The target was the transcription elongation factor from Caldivirga: MATLRYRCPYCGTRLTMISGGDELMVGCSKCGIYVIVNIDDALREVDSNVSSESVEKALARVMYKKYLMYSVKAMAVRESAKSINNSPQGR

The starting antibody Fv, numbered sequentially along each chain: VH: EVQLVESGGGLVKPGGSLRLSCAASGFTLSDDDMHWVRQTPEKRLEWVATISNFLGRTYFPDSVKGRFTISRDNAKNSLYLQMNSLRAEDTAVYYCARLDVGDFPPEFRDKEVWGQGTTVTVSS VL: DIVMTQTPLSLSVTPGQPASISCKSSQRYKKKKKNNYLNWYLQKPGQSPQLLIYYVSNRDSGVPDRFSGSGSGTDFTLKISRVEAEDVGVYYCMQEYRGLYTFGGGTKVEIK

Predicted starting complex, target first:
């Protein structure tokens, strides 16, 4: 488990990255939003980017971009669920 | 306040071993890549070890590879440098550091932190 | 292994005059790649090194605007537009490449 330099755009908390088995997960523990990918797929993306960075820095950047894209979708689903249920979130 | 404090330096004979410690305060040491950098009597700076915060990978220059190891103890918020098979050219002031390298937006940067250093002398 | 060559080895400057320090990387790049993970440090007398410039040209917070960095790939320059007494010390460049770090040999700056 590692805390990234990158922060969640919704709450400002540093993102957390976790590896387990063949999976890699990045997310915000306060927002409860997580992106899970195959670790070998993420590492192949790092290799294809042809960077002078260390593998760890390049991987964190790749995973941060995935979190940003996914978090927009996850937040939109949350807003739709609140409208349908007519209930306050987080009770 | 963020602070790093090295300890464990001293006089050691060639071929000997020494373990340096670095206590971190004001931040969680395992959240960042951590480094050891030494300064020789000639005032040259030489990077000697890195431990990454993710994956736990370690990196070393050829001059110390196989002789030095780097580790951390998260419960003590401390970084260690184990130095074996010491040579006269390992004589230096040893700093632990949190370095800030890369093209990060300002809001994602943390200040670099260097300790005050601990002196290792390798002499007959 | 990368070697970072700094010139000059020492520099004696009249206060208020400019100074320029060169850093050259032995790193070889085939074709398109340049490595701009290059920092500049100042070590004042009796102190630990401190970051001045990161990623070639960005000043660290609190660093005066009289310090500027430039260059790309293998050739880098630190300029001090007007040297002040507080700028005395040894300046180092450092390049990172895929988790390996190399410092330049240092440039001592002193006041005439």
């Amino acid at each position: 488990m590692a805390t990234l330099r990158y922060r969640c755009p919704y709450c400002g908390t540093r993102l957390t990255m976790i590896s387990g088995g063949d999976e890699l997960m990045v997310g915000c523990s306060k927002c409860g939003i997580y992106v899970i990918v195959n670790i070998d797929d993420a590492l192949r993306e790092v290799d294809s980017n042809v960077s002078s960075e260390s593998v760890e820095k390049a991987l964190a950047r790749v995973m941060y971009k995935k979190y940003l894209m996914y978090s927009v979708k996850a937040m939109a689903v949350r807003e739709s669920a609140k409208s349908i249920n007519n209930s306050p979130q987080g009770r | 306040e963020v602070q790093l404090v090295e300890s464990g330096g001293g006089l050691v004979k060639p071929g000997g071993s020494l373990r340096l410690s670095c206590a971190a305060s004001g931040f969680t040491l395992s959240d960042d890549d951590m480094h050891w950098v030494r300064q020789t009597p000639e005032k040259r700076l030489e990077w000697v070890a890195t431990i990454s915060n993710f994956l736990g990978r370690t990196y070393f220059p050829d001059s110390v590879k196989g002789r030095f190891t780097i580790s951390r103890d998260n419960a003590k918020n401390s970084l260690y440098l184990q130095m074996n098979s010491l040579r006269a050219e390992d004589t230096a002031v040893y700093y632990c550091a949190r370095l800030d390298v890369g093209d990060f937006p300002p809001e994602f940067r943390d200040k670099e932190v260097w300790g005050q250093g601990t002196t290792v002398t390798v002499s007959s | 292994d990368i070697v970072m060559t700094q010139t000059p080895l020492s520099l004696s400057v009249t206060p208020g005059q400019p100074a320029s320090i060169s850093c050259k990387s032995s790193q070889r790049y085939k074709k398109k790649k340049k490595n701009n993970y290059l920092n500049w440090y100042l070590q004042k007398p009796g102190q630990s090194p401190q970051l001045l410039i990161y990623y070639v040209s960005n000043r660290d917070s609190g660093v005066p605007d009289r310090f500027s960095g430039s260059g790309s790939g293998t050739d880098f320059t630190l300029k001090i537009s007007r040297v002040e007494a507080e700028d005395v010390g040894v300046y180092y460049c450092m390049q990172e490449y895929r988790g390996l770090y190399t410092f330049g040999g240092g440039t001592k700056v002193e006041i005439k």

All structures and effects on binding described here were predicted by computation, not measured.

## Trial 1: Asp31 and Asn53

Heavy-chain p.Asp31Asn and p.Asn53Trp replaced residues that hydrogen-bonded to target Thr3; the Asp31 backbone also bonded to target Arg14. Predicted affinity decreased sharply, so the start remained the working design. No reliable binding pose emerged, and neither mutation could be blamed alone.

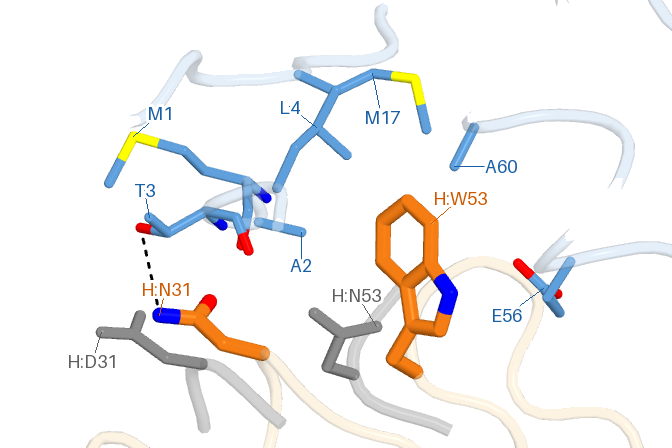
Heavy-chain p.Asp31Asn and p.Asn53Trp, with old side chains gray and new ones orange, near target Ala2, Thr3 and Leu4 in blue. In every panel, a dashed line is a polar contact in that particular model; the description keeps to bonds found in a majority of the models.

## Trial 2: Asp32 and Val101

Heavy-chain p.Asp32Glu lengthened an acid salt-bridged to target Arg5 and Arg14, while heavy-chain p.Val101Thr changed a residue whose backbone bonded to target Lys57. The modelled interface improved, and both mutations were kept. Glu32 retained both bridges and Thr101 hydrogen-bonded to Lys57, although heavy-chain Asp110 lost its Arg14 bridge. Longer reach or the added hydroxyl may have suited this basic surface.

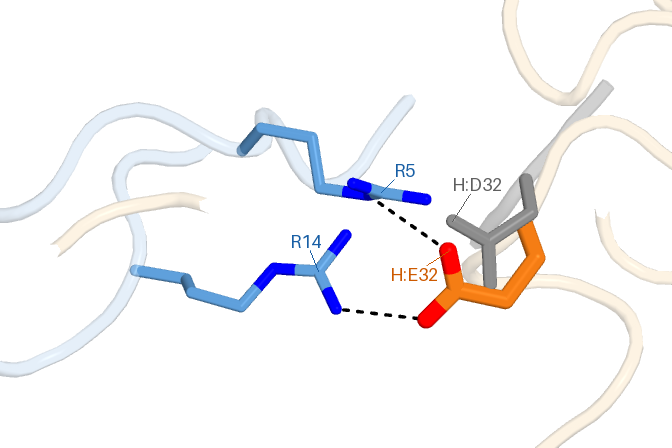
Heavy-chain p.Asp32Glu with target Arg5 and Arg14.

## Trial 3: Asn53

Heavy-chain p.Asn53Ala removed an amide that hydrogen-bonded to the target Thr3 backbone. Computed binding went down. Ala53 made no lasting contact, and new interactions elsewhere, including a bond from heavy-chain Asp31 to that backbone, apparently failed to compensate.

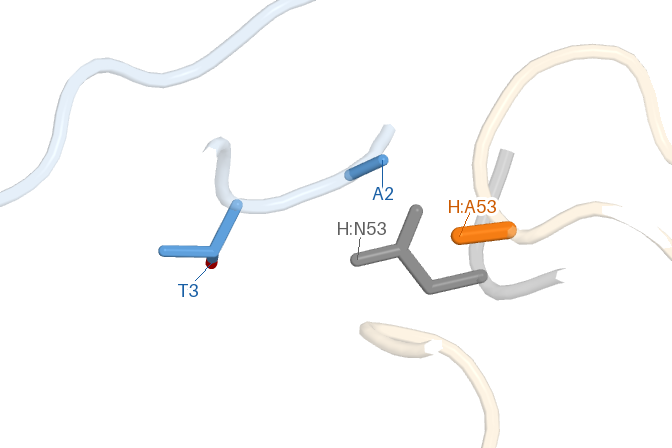
Heavy-chain p.Asn53Ala with target Ala2 and Thr3.

## Trial 4: Asp31 and Asn35

Heavy-chain p.Asp31Gly and light-chain p.Asn35Gly removed side chains resting against target Thr3 and Ser52, respectively. The pair was predicted to be severely damaging. The binder could not be placed with confidence; lost packing or glycine's loosening of the loops may have contributed.

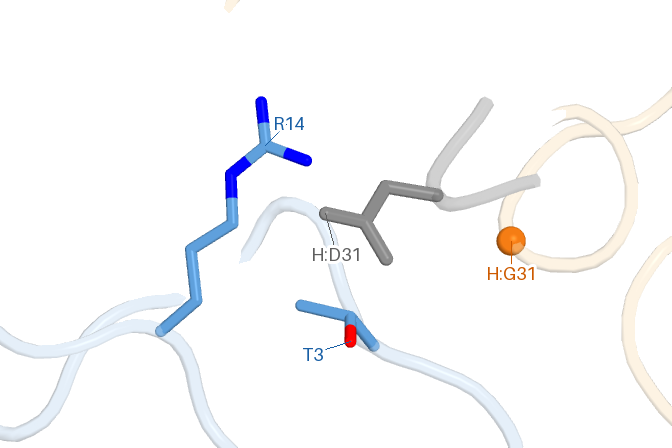
Heavy-chain p.Asp31Gly with target Thr3 and Arg14.

## Trial 5: Asp103 and Arg98

Heavy-chain p.Asp103Glu altered a residue whose backbone bonded to target Arg61, and light-chain p.Arg98Val replaced one contacting target Ser51 and Ser52. The variant was inferior by the score. Glu103 had no stable contact, while Val98 held Ser52 but lost the hydrogen bond to the Ser51 backbone. Either loss could have mattered.

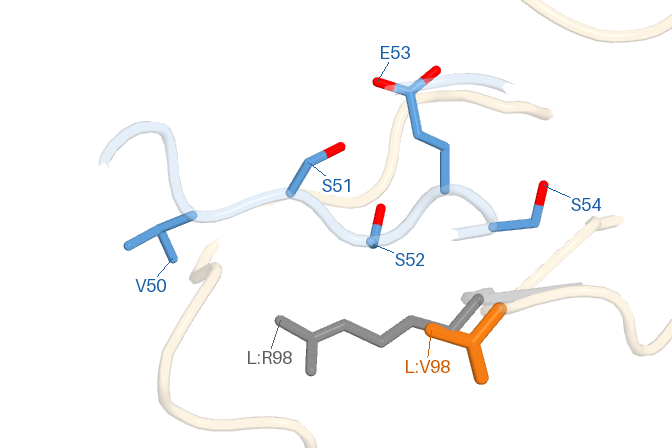
Light-chain p.Arg98Val with target Ser51 and Ser52.

## Trial 6: Phe104

Heavy-chain p.Phe104Ser exchanged a ring packed against target Arg5 and Tyr6 for a small polar group. The modelled interface deteriorated greatly. No dependable pose remained, possibly because serine offered too little nonpolar surface to cover those residues.

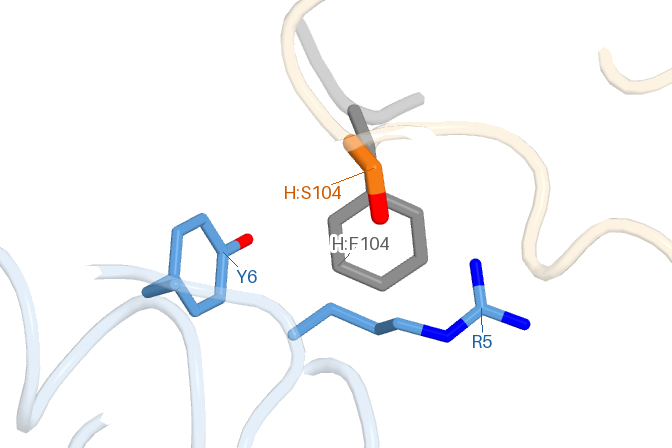
Heavy-chain p.Phe104Ser, overlaid on the earlier pose, with target Arg5 and Tyr6.

## Trial 7: Arg57 and Tyr101

Heavy-chain p.Arg57His replaced a salt-bridge partner of target Glu56, and light-chain p.Tyr101Trp enlarged a residue that grazed target Lys57. Predicted affinity decreased. His57 still packed against Glu56 and hydrogen-bonded to it, while Trp101 found no consistent partner. Trading a charge pair for mostly neutral histidine was a plausible cost, though not tested alone.

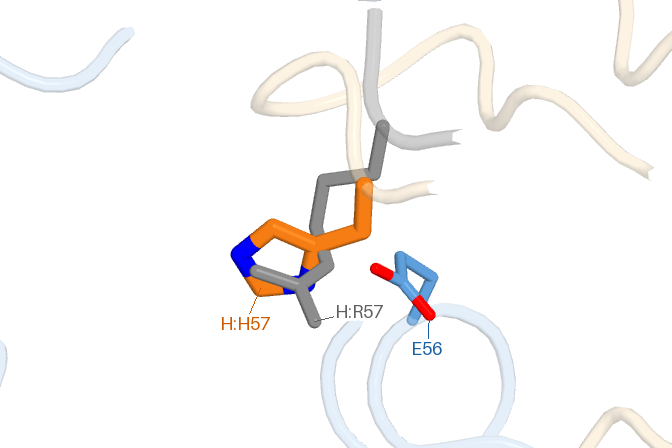
Heavy-chain p.Arg57His with target Glu56.

## Trial 8: Asn53

Heavy-chain p.Asn53Arg put a long, charged side chain in place of the amide bonded to the target Thr3 backbone. The mutation was predicted to be damaging. Arg53 only brushed target Ala2 and Leu4. As with alanine, the bond disappeared, suggesting that asparagine's short polar group fitted this site.

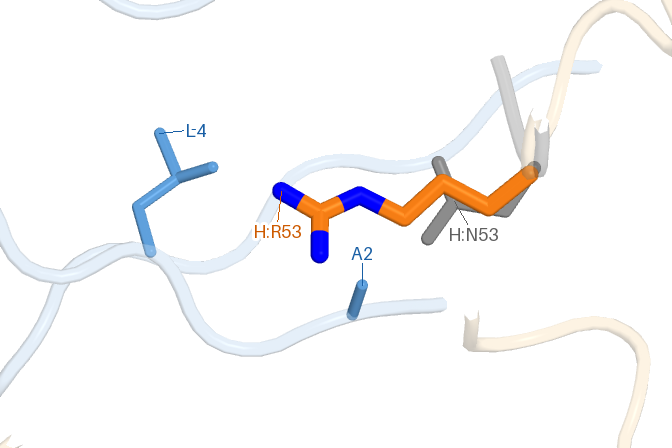
Heavy-chain p.Asn53Arg with target Ala2 and Leu4, the old binder overlaid on the new pose.

## Trial 9: Phe54 and Tyr97

Heavy-chain p.Phe54Leu replaced a ring touching target Ala2, Met17, Glu56 and Leu59, and light-chain p.Tyr97His changed one against target Ser52. Computed binding went up, and both entered the working design. Leu54 packed against target Leu4, Met17, Glu56 and Ala60, neighbouring heavy-chain Leu55 gained contact with Glu56, and His97 stayed against Ser52. Leucine may have fitted the largely hydrophobic patch better, but histidine's share was unresolved.

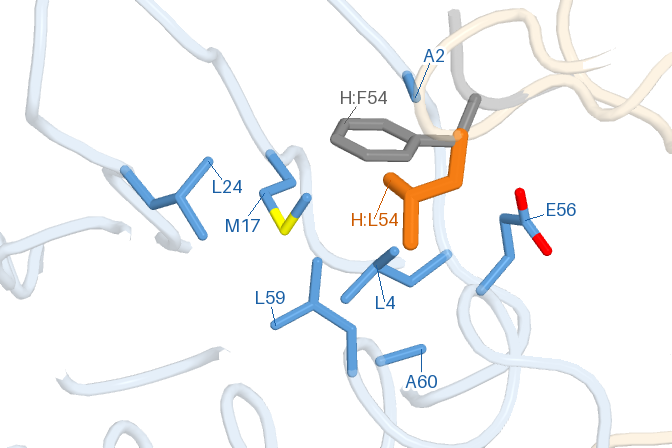
Heavy-chain p.Phe54Leu with target Ala2, Leu4, Met17, Glu56, Leu59 and Ala60.

## Trial 10: Leu55 and Arg57

Heavy-chain p.Leu55Lys put a charge where leucine touched target Glu56 and Leu59, while heavy-chain p.Arg57Asn removed the charge paired with Glu56. Predicted affinity decreased steeply. The pose was uncertain, but losing hydrophobic packing, the salt bridge or both was a plausible cause.

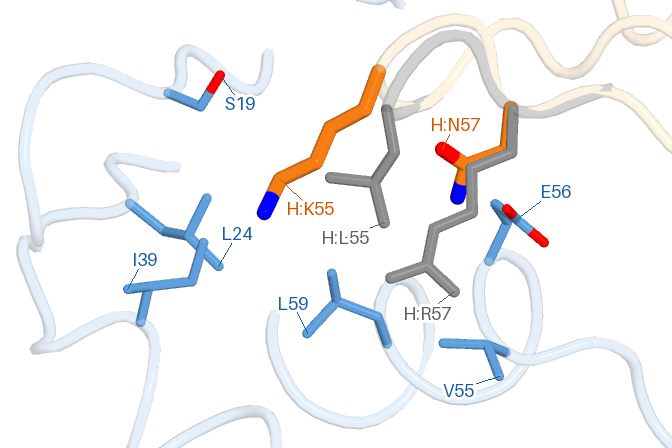
Heavy-chain p.Leu55Lys and p.Arg57Asn, overlaid on the earlier pose, with target Glu56 and Leu59.

## Trial 11: Asp31 and Tyr37

Heavy-chain p.Asp31Glu extended the acid bonded to target Thr3, and light-chain p.Tyr37Trp enlarged a ring against target Ser52 and Glu53. The modelled interface deteriorated. Glu31 gained a salt bridge to target Arg14 but lost the Thr3 hydrogen bond. Trp37 kept its packing, while light-chain Tyr101 lost a bond to target Lys57. The lost bonds may have outweighed the new bridge.

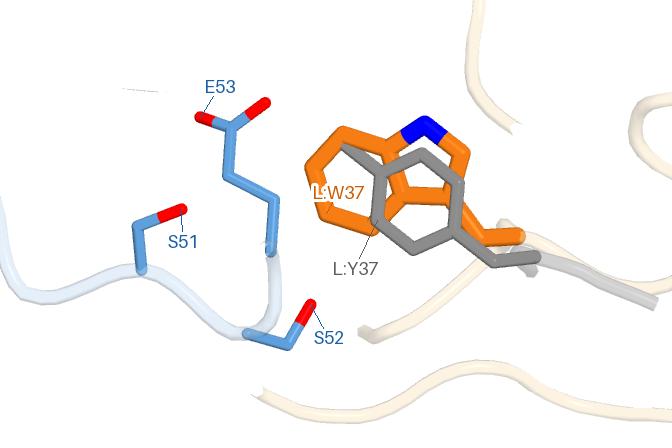
Light-chain p.Tyr37Trp with target Ser51, Ser52 and Glu53.

## Trial 12: Glu32 and Asp100

Heavy-chain p.Glu32Trp and p.Asp100Trp replaced acids paired with target Arg5 and, for Glu32, also Arg14. Computed binding went down. Neither tryptophan engaged the target steadily, and heavy-chain Arg57 lost its bridge to target Glu56. Bulky neutral rings were probably poor substitutes for complementary charges.

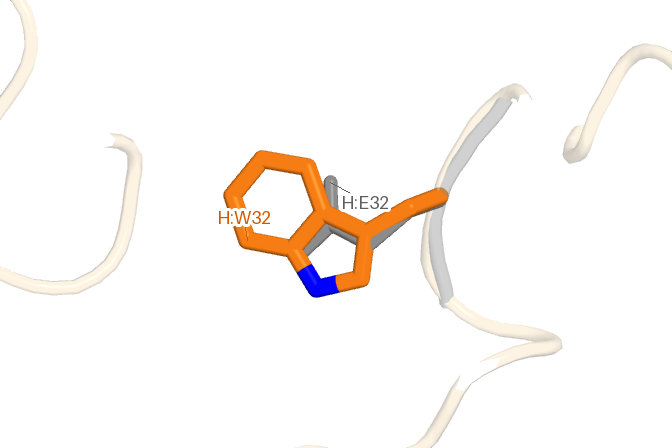
Heavy-chain p.Glu32Trp, the old binder overlaid on the new pose, with no target residue near enough to draw.

## Trial 13: Phe108 and Asp110

Heavy-chain p.Phe108Glu replaced a ring nestled against target Tyr6, Arg7 and Tyr64, while heavy-chain p.Asp110Trp replaced an acid in marginal contact with target Arg5 and Arg14. By the score, this variant was far inferior. Its placement was unreliable; lost aromatic packing or tryptophan's bulk may have been responsible.

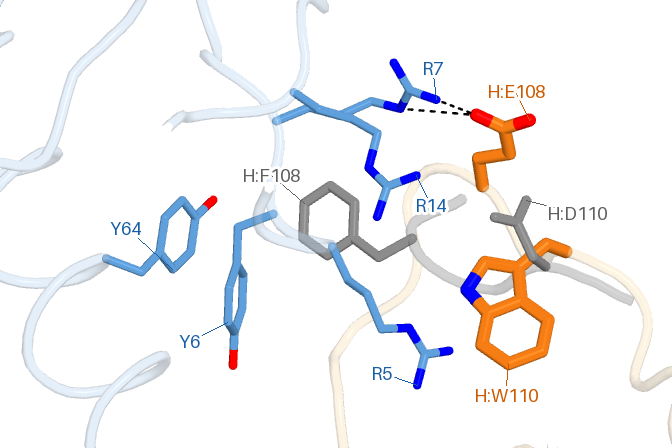
Heavy-chain p.Phe108Glu and p.Asp110Trp with target Arg5, Tyr6, Arg7, Arg14 and Tyr64.

## Trial 14: Phe104 and Phe108

Heavy-chain p.Phe104Tyr and p.Phe108Asn changed rings that both touched target Tyr6. Together they were predicted to be damaging. Tyr104 preserved the packing against target Arg5 and Tyr6, whereas Asn108 touched only Arg5, giving up Tyr6, Arg7 and Tyr64. This again suggested, without isolating it, a need for the ring at heavy-chain position 108.

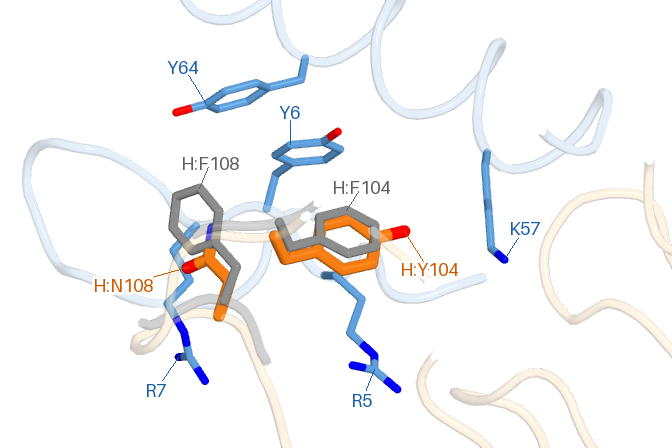
Heavy-chain p.Phe104Tyr and p.Phe108Asn with target Arg5, Tyr6, Arg7 and Tyr64.

## Trial 15: Leu55

Heavy-chain p.Leu55Tyr enlarged a side chain lying against target Glu56 and Leu59. Predicted affinity decreased. Tyr55 instead packed against and hydrogen-bonded to target Ser19, while heavy-chain Leu54 lost contact with target Leu4 and Ala60. The larger ring seemed to gain its bond at the expense of the loop's hydrophobic fit.

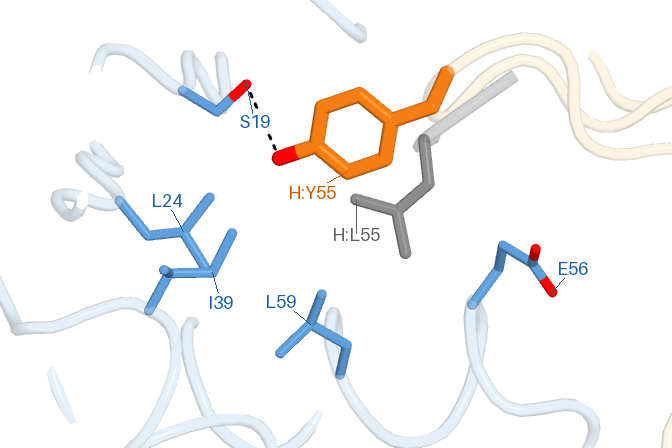
Heavy-chain p.Leu55Tyr with target Ser19, Glu56 and Leu59.

## Trial 16: Phe104

Heavy-chain p.Phe104Val swapped the ring against target Arg5 and Tyr6 for a small branched side chain. It was predicted to be advantageous and was carried forward. Val104 kept both contacts, and heavy-chain Asp103 gained a salt bridge to Arg5 and packing against target Lys57. Meanwhile, heavy-chain Glu32 lost its Arg5 bridge and heavy-chain Thr101 its Lys57 bond. Unlike serine, valine probably preserved enough nonpolar surface while letting the loop resettle.

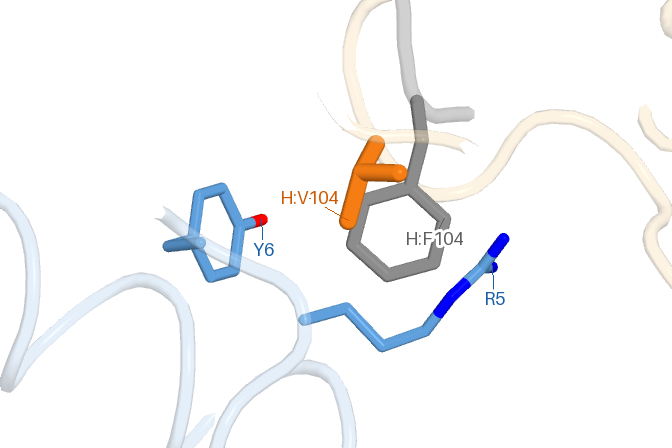
Heavy-chain p.Phe104Val with target Arg5 and Tyr6.

## Trial 17: Glu32

Heavy-chain p.Glu32Arg reversed the charge of a residue salt-bridged to target Arg14. Computed binding went down sharply. Arg32 sat near target Arg5, and heavy-chain Asp103 lost its contacts with Arg5 and Lys57. Repulsion between positive charges probably compounded the missing bridges.

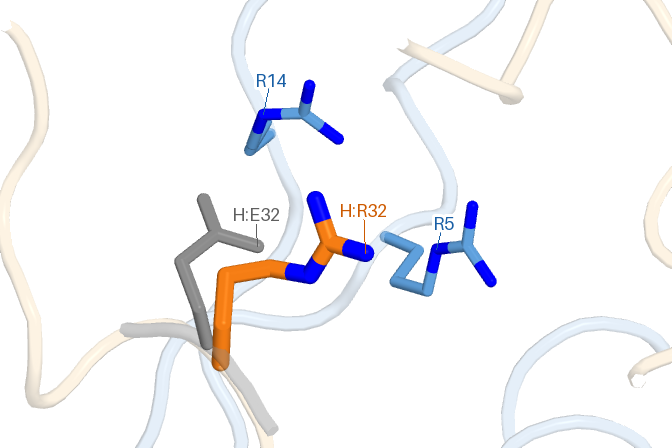
Heavy-chain p.Glu32Arg with target Arg5 and Arg14.

## Trial 18: Glu32 and Glu96

Heavy-chain p.Glu32Ile and light-chain p.Glu96Leu replaced acids paired with target Arg14 and Lys57, respectively. The modelled interface deteriorated severely. No trustworthy pose was obtained, but nonpolar replacements could not form either salt bridge, a likely reason for the decline.

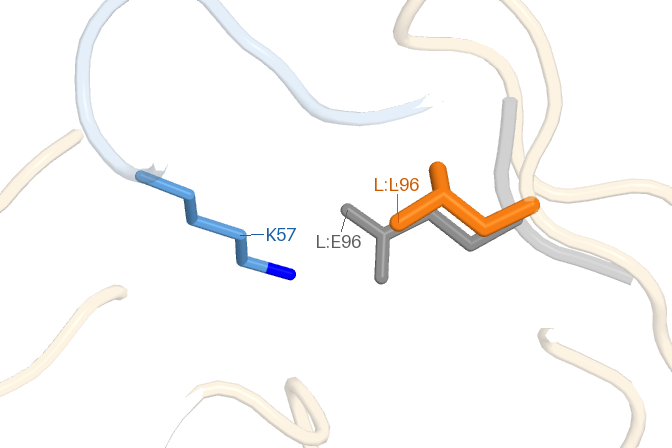
Light-chain p.Glu96Leu, overlaid on the earlier pose, with target Lys57.

## What the predictions favored

The working design from trial 16 was the best overall, carrying heavy-chain p.Asp32Glu, p.Phe54Leu, p.Val101Thr and p.Phe104Val with light-chain p.Tyr97His. It was far superior to the start by the score, and its interface was predicted with moderate confidence.

Its sequence: VH: EVQLVESGGGLVKPGGSLRLSCAASGFTLSDEDMHWVRQTPEKRLEWVATISNLLGRTYFPDSVKGRFTISRDNAKNSLYLQMNSLRAEDTAVYYCARLDTGDVPPEFRDKEVWGQGTTVTVSS VL: DIVMTQTPLSLSVTPGQPASISCKSSQRYKKKKKNNYLNWYLQKPGQSPQLLIYYVSNRDSGVPDRFSGSGSGTDFTLKISRVEAEDVGVYYCMQEHRGLYTFGGGTKVEIK

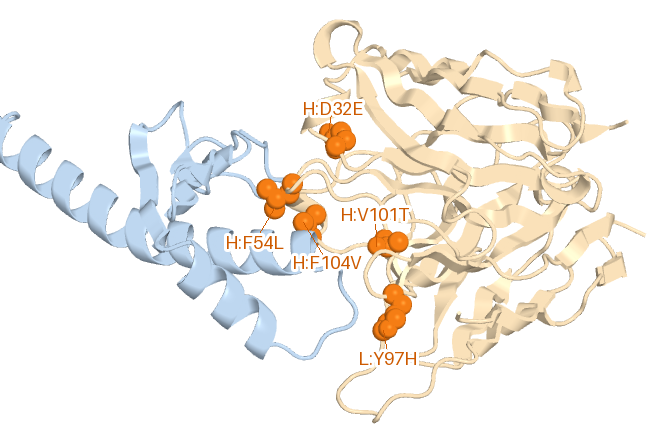
The final complex, with the target pale blue, the binder pale orange and side chains differing from the start as orange spheres.

The predictions favored acids facing the target's basic residues: heavy-chain Glu32 and Asp110 at Arg14, heavy-chain Asp100 and Asp103 at Arg5, and light-chain Glu96 at Lys57. Heavy-chain Arg57 supplied the opposite charge for target Glu56.

For packing, they favored aliphatic heavy-chain side chains, with Leu54 and Leu55 on the target patch around Met17 and Leu59, and Val104 against target Arg5 and Tyr6. A ring was retained at heavy-chain Phe108, against target Tyr6, Arg7 and Tyr64. Short polar heavy-chain Asp31 and Asn53 suited target Thr3, while light-chain Asn35, Tyr37, His97 and Arg98 surrounded target Ser52.

The clearest things to avoid, judged by single heavy-chain mutations, were positive charge at 32, loss of the amide at 53, a bulky ring at 55 and a small polar residue at 104. Paired mutations argued more tentatively against stripping contact residues to glycine, neutralizing salt bridges or making hydrophobic contacts polar.